Mutations in a minibinder designed against exonuclease VapC9

The target was exonuclease VapC9 from the TACK group.

Target sequence: MSYAFDAGSILILTRELGERVLDVVGGNSTASLAYYEAGNALWKECNLLARLGVDEAAKALEFTISLLSFMEVIQLKDENLGVRTLFNAFKLNITYYDAAYLSVAEDLGKVLVTDDEKLATAAKEIGVKTLSSRSFIQEQNMI

Starting binder sequence: DNFEDMSDEEAEREFEFILKNYKEFLKEYKVKPSNKGFKFAIKKMERLLKILEKRGSPKYEKLAEEFEELLKEQ

All structures and binding effects described here were computed, and none was measured.

1. I18L+F25V+K36E+F38Y came out far behind the starting design, the first parent, in the prediction. In the binder's first helix, F25 had lain against a largely hydrophobic patch of target L22, F63, S66, L67 and F70, of which valine reached only F70. Binder Y38 kept the contacts of the phenylalanine, L18 settled against target S69, and E36 only grazed the target. Hydrogen bonds from binder D1 to target V73 and binder N21 to target S66 also disappeared. The smaller side chain at 25 was a plausible cause, though not separable from the other mutations.

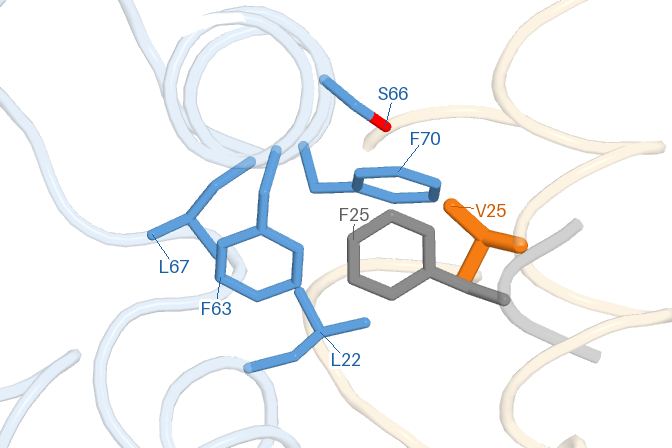
F25V beside target L22, F63, S66, L67 and F70, with the old side chain gray, the new one orange and the target's residues blue. Each close-up shows one of several predicted models, with close polar atoms joined by dashes; the text goes by what most predictions agree on, which may be fewer bonds.

2. N21E was expected to reduce affinity. The parent's asparagine, also in the first helix, hydrogen-bonded to both target S66 and S69. Glutamate kept the bond to S66 but left S69, and binder F25 lost touch with target L67. The longer side chain probably placed its polar end too far out to bridge the two serines.

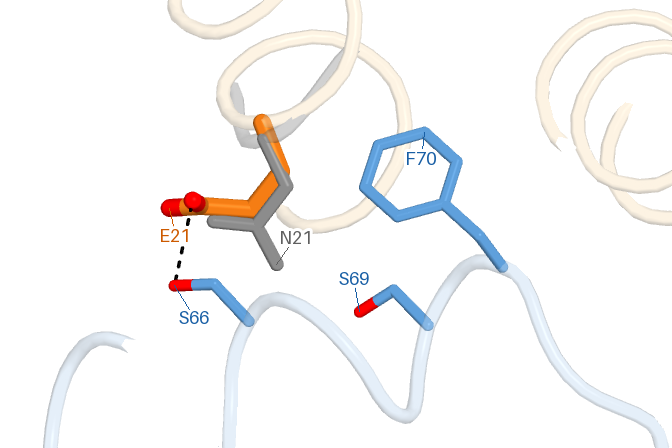
N21E with target S66, S69 and F70.

3. F25I on its own also fell behind the parent in the prediction. Isoleucine still met target S66 and F70 but no longer L22, F63 or L67, and binder N21 came away from target F70. Being hydrophobic was evidently not enough, as a compact, branched side chain could not cover the surface that the ring had spanned.

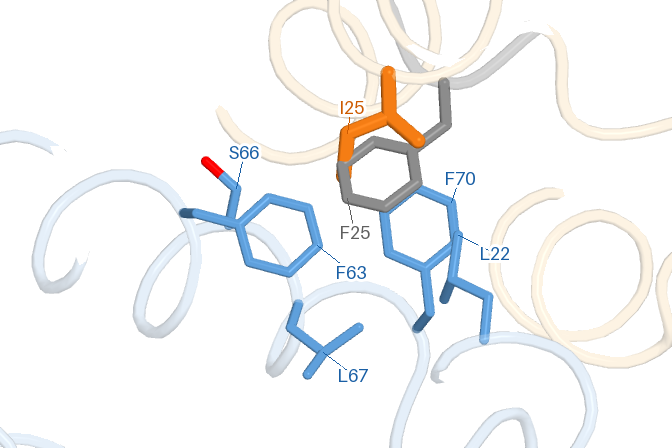
F25I with target L22, F63, S66, L67 and F70.

4. D5L+D8T+N21D+E24L came out ahead in the prediction and became the new parent. Binder D21, nearly the same shape as asparagine, kept the hydrogen bonds to target S66 and S69, and its carboxylate may have been a better acceptor for their hydroxyls. In the binder's N-terminal loop, L5 gave up the salt bridge to target K77 but still leaned on that residue. Binder L24 brushed target S66, while T8 made no lasting contact. Binder D1 gained a contact with target E72, whereas binder F17 and Y22 lost theirs with target I65 and F70, respectively. No single mutation could be credited with the gain.

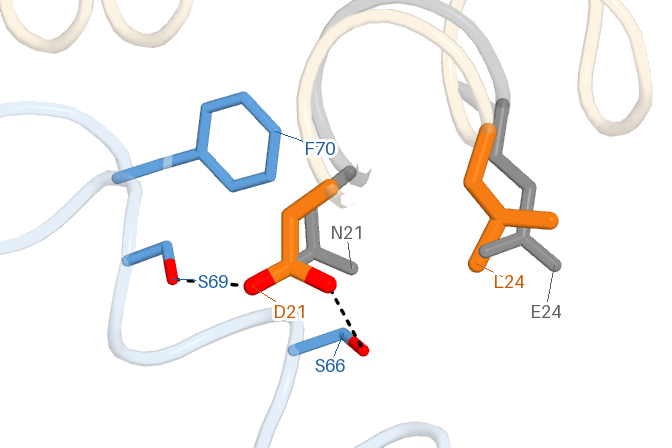
N21D and E24L with target S66, S69 and F70.

5. With F38R, affinity was expected to drop sharply. F38, in the binder's second helix, had rested on target L22 and F70, whereas arginine hardly reached F70. Binder D21 also lost its contact with target F70, and binder N35 its contact with target L22. A long, charged side chain was probably ill suited to the edge of this hydrophobic patch.

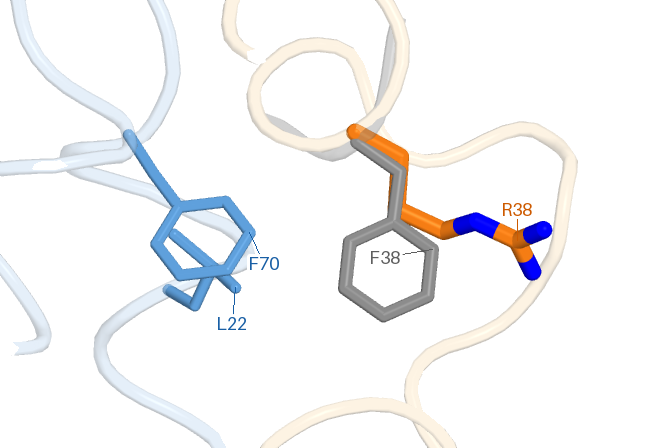
F38R with target L22 and F70.

6. D1G+D21N+G37E+K44L finished far behind the parent in the prediction. The mutant could not be placed reliably on the target, so only the old contacts offered clues. Binder K44 had hydrogen-bonded to the backbone of target L68, S69 and M71, which a leucine side chain cannot do. Binder G37 had sat close to target L22, G26, G27 and F70, perhaps leaving little room for glutamate, and binder D1 had paired with the target strand at V73. D21N merely restored the starting residue.

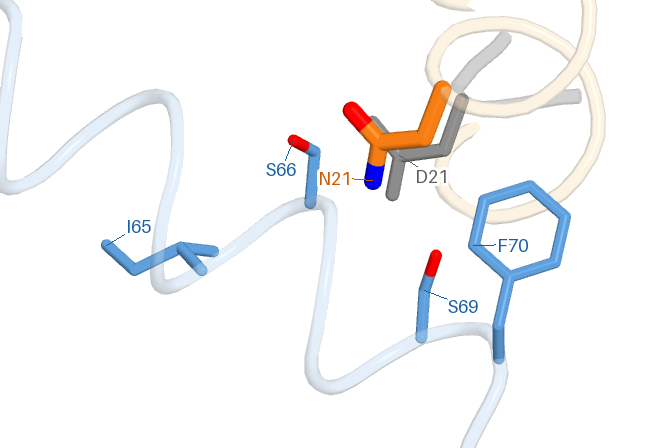
D21N with target I65, S66, S69 and F70.

7. D1H+D21Y+F25N+F38V was expected to reduce affinity greatly. Binder H1 let go of the target strand, and Y21 traded the bonds to both target serines for one to target E62. Binder N25 hydrogen-bonded to target S66 but abandoned F63 and L67, while binder V38 retained only target F70. Binder F17 found new contacts with target Y35, I65 and S69, but these apparently did not make up for the losses.

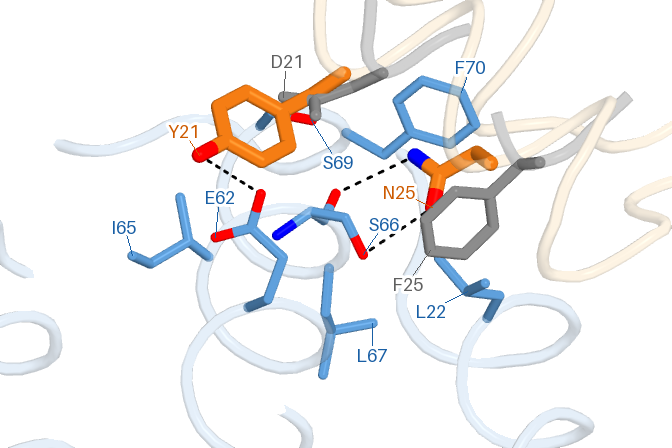
F25N and D21Y with target L22, E62, I65, S66, L67, S69 and F70.

8. S34E left the predicted affinity essentially unchanged, and the parent was kept. In the loop between the binder's first two helices, neither serine nor glutamate made a steady contact with the target, so the added charge presumably faced solvent.

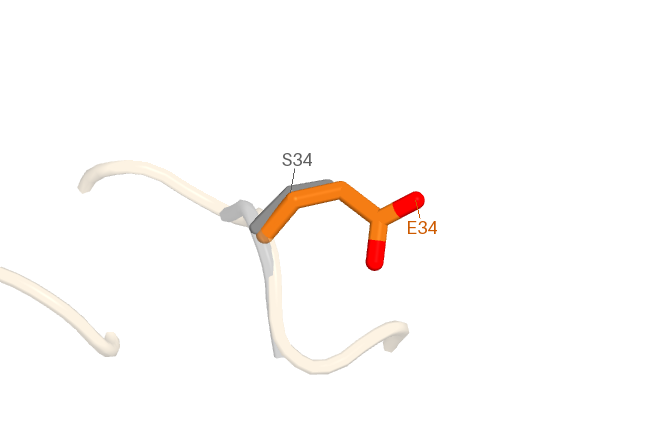
S34E, with no target residue near enough to be drawn.

9. D1E+D21E+L24F+F38W came out a long way behind in the prediction. Binder E1 only skimmed target M71, E72 and V73, without the hydrogen bonds that aspartate had made to V73. Binder E21 again bonded to target S66 but not S69. The larger aromatics did make contact, binder F24 with target S66 and binder W38 with target L22 and F70. The lost hydrogen bonds may have outweighed that packing, although the four effects could not be separated.

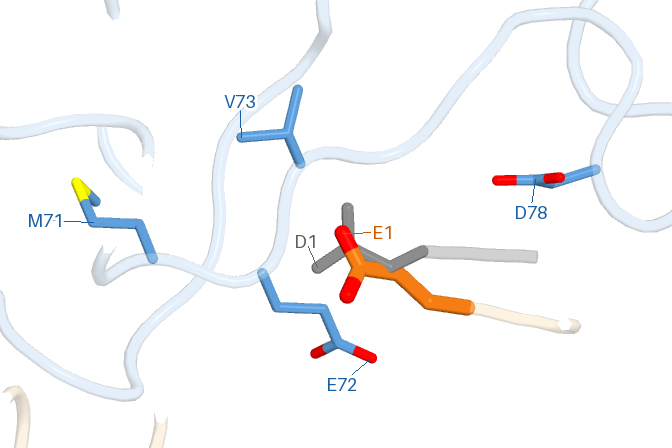
D1E with target M71, E72, V73 and D78.

10. F38A was expected to enhance affinity, and this mutant became the parent. Alanine gave up the ring's packing against target L22 and F70, keeping only a glancing contact with F70, so the contacts did not explain the gain. Removing the ring may have relieved crowding. Arginine had shed the same contacts and fared much worse, which suggested that its bulk or charge had been the trouble.

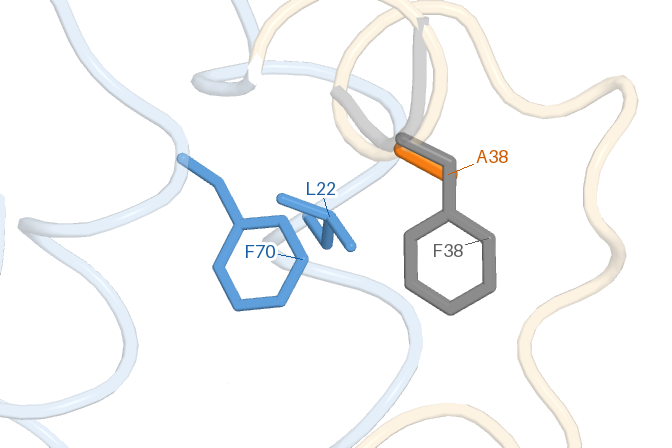
F38A with target L22 and F70.

11. The prediction put L24A+F25L+V31A+K44H far behind the parent, with no dependable arrangement of the complex. Together the mutations removed the binder's ring at 25, trimmed the loop valine that had touched target L22, and replaced the lysine that reached the backbone of target S69 and M71. Binder L24 had contributed only a light touch on target S66. Weakening several contacts at once probably left too little to hold the binder in place.

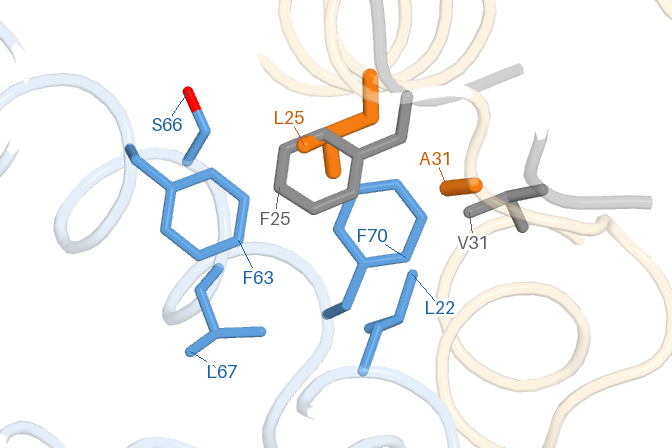
F25L and V31A with target L22, F63, S66, L67 and F70.

12. A41F alone was expected to cause a large loss of affinity, and it too gave no trustworthy binding geometry. In the parent, the methyl group of A41 pointed from the binder's second helix directly onto target F70. A phenyl ring most likely could not fit in that space without pushing the two proteins apart.

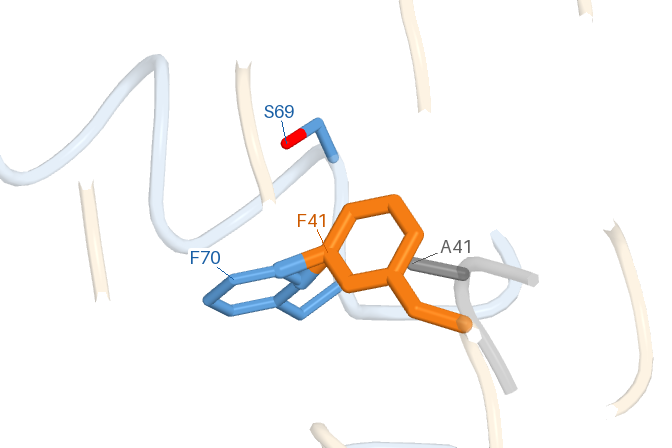
A41F with target S69 and F70.

13. D21Q came out behind in the prediction. Glutamine kept the hydrogen bond to target S66 and added a contact with target F70, but lost the bond to S69. Glutamate had lost the same bond, so the extra length seemed to matter whether or not the side chain was charged.

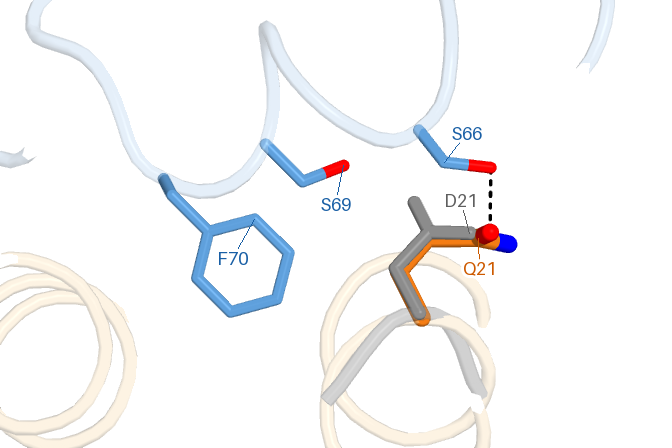
D21Q with target S66, S69 and F70.

14. G37A came out about level with the parent in the prediction and was not retained. The added methyl, in the binder's second helix, turned faint contacts with target L22, G26 and F70 into real packing. Binder L5 also gained target D78, and binder F40 gained target F70. However, the backbone-to-backbone hydrogen bond between binder D1 and target V73 was lost, and the changes may have cancelled.

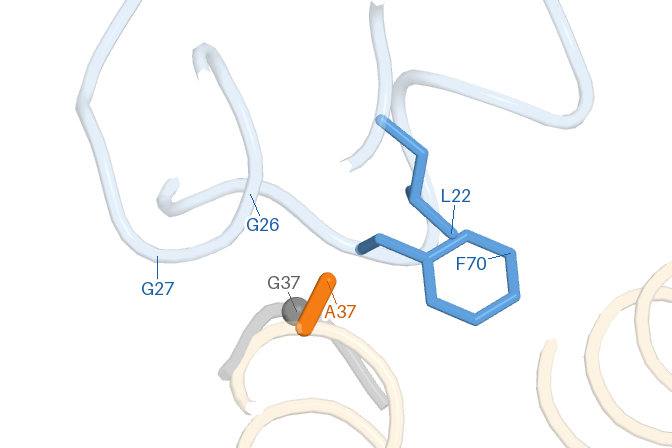
G37A with target L22, G26, G27 and F70.

15. For D1W+D21S+F25W+K44E, a steep reduction in affinity was expected. Binder W25 covered the hydrophobic patch well, extending to target E19 and hydrogen-bonding to target S66. But binder W1 left the target strand, and S21 bonded only to target S69. Binder E44, unable to donate hydrogen bonds to backbone carbonyls as lysine can, lost hold of target S69 and M71. Those polar losses were the likelier cause, leaving the merit of tryptophan at 25 open.

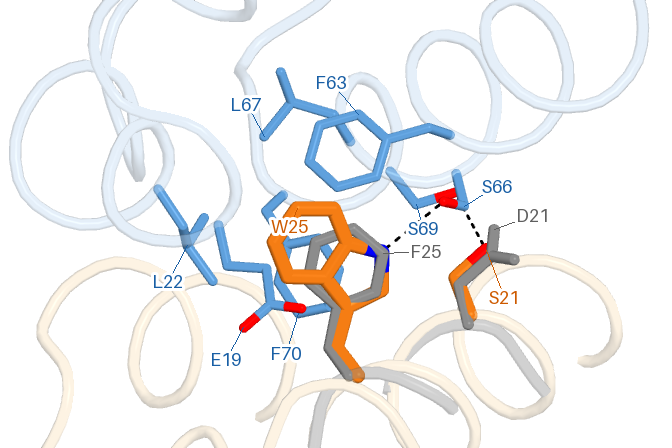
F25W and D21S with target E19, L22, F63, S66, L67, S69 and F70.

16. F17I+V31I+N35T+K72A trailed the parent in the prediction. In the binder's loop, I31 added target F70 to its contact with target L22, but T35 lost the asparagine's packing on L22 and its hydrogen bond to target D23. Binder position 17 only grazed target S69 before and after, and binder position 72, in the third helix, stayed off the interface. N35T was the most direct suspect, though binder D1 and L5 also lost packing on target V73 and K77, respectively.

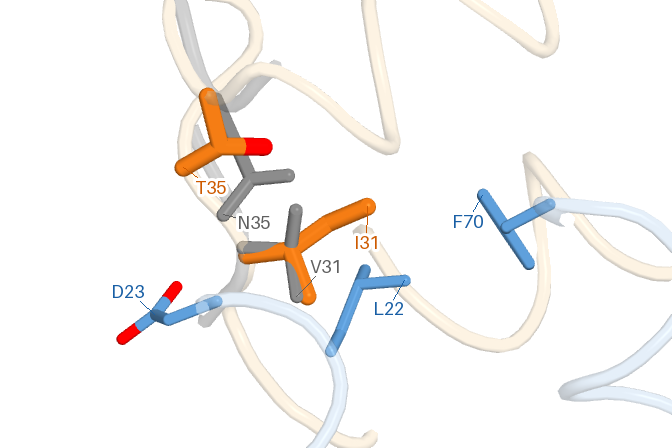
V31I and N35T with target L22, D23 and F70.

17. S34E, now in the parent carrying A38, again made no appreciable difference to the predicted affinity and was not kept. This binder loop position still had no steady partner on the target.

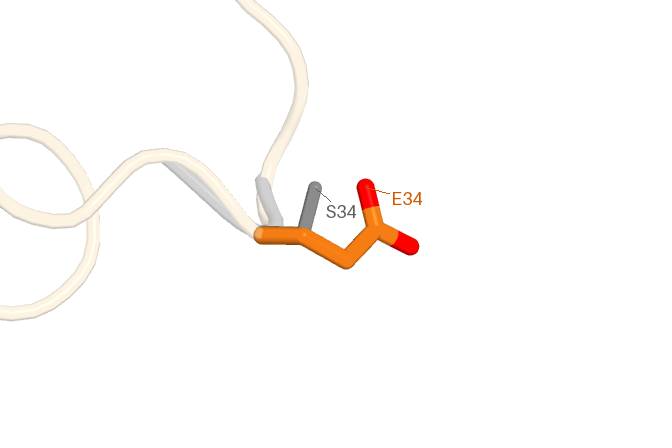
S34E, with no target residue within drawing range.

18. Y22G was expected to reduce affinity severely. Binder Y22 had made only marginal contact with target F70, as did the glycine, so the local contacts did not account for the result. Farther away, binder D1 lost its packing on target E72 and its hydrogen bonds to target V73. Glycine favors helices poorly, and losing the tyrosine may have loosened the binder's own fold.

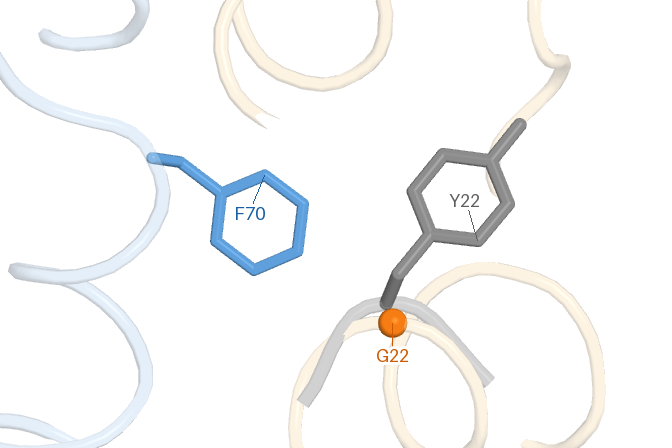
Binder Y22G with target F70.

19. D21T ended up behind the parent in the prediction. Threonine lay against target S66 and F70 but hydrogen-bonded to neither serine. Its short, branched side chain apparently could not span S66 and S69 as aspartate did.

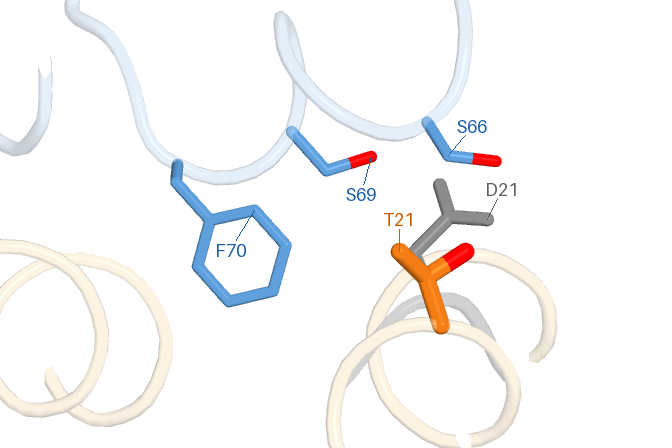
D21T with target S66, S69 and F70.

The best design was mutant 10, carrying D5L+D8T+N21D+E24L+F38A relative to the start. It came out far ahead of the starting design in the prediction, with a confidently modelled interface.

Final binder sequence: DNFELMSTEEAEREFEFILKDYKLFLKEYKVKPSNKGAKFAIKKMERLLKILEKRGSPKYEKLAEEFEELLKEQ

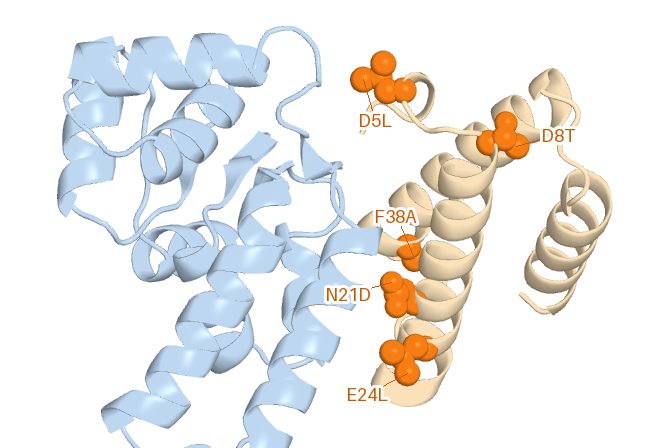
The final complex, with the target pale blue, the binder pale orange and the side chains that differ from the start as orange spheres.

On this target, the predictions favored covering the patch of L22, F63, L67 and F70 with an aromatic ring at binder position 25, where smaller side chains covered less. Binder Y29 and V31 flanked that ring, and binder F40 lay on target G27, M71 and E72. Close to target F70, small residues were preferred: alanine at binder 38 and 41, and glycine or alanine at 37. Arginine at 38 and phenylalanine at 41 were the clearest substitutions to avoid there.

Among the polar contacts, the predictions favored aspartate or asparagine at binder 21, bridging target S66 and S69, over glutamate, glutamine or threonine. They also supported keeping binder K44 against the backbone of target S69 and M71, binder N35 beside target D23, and binder D1 along the target strand at V73, although these three were only ever changed alongside other residues. Binder position 34 tolerated an added charge, whereas binder Y22 was best not reduced to glycine, however little of the target it touched.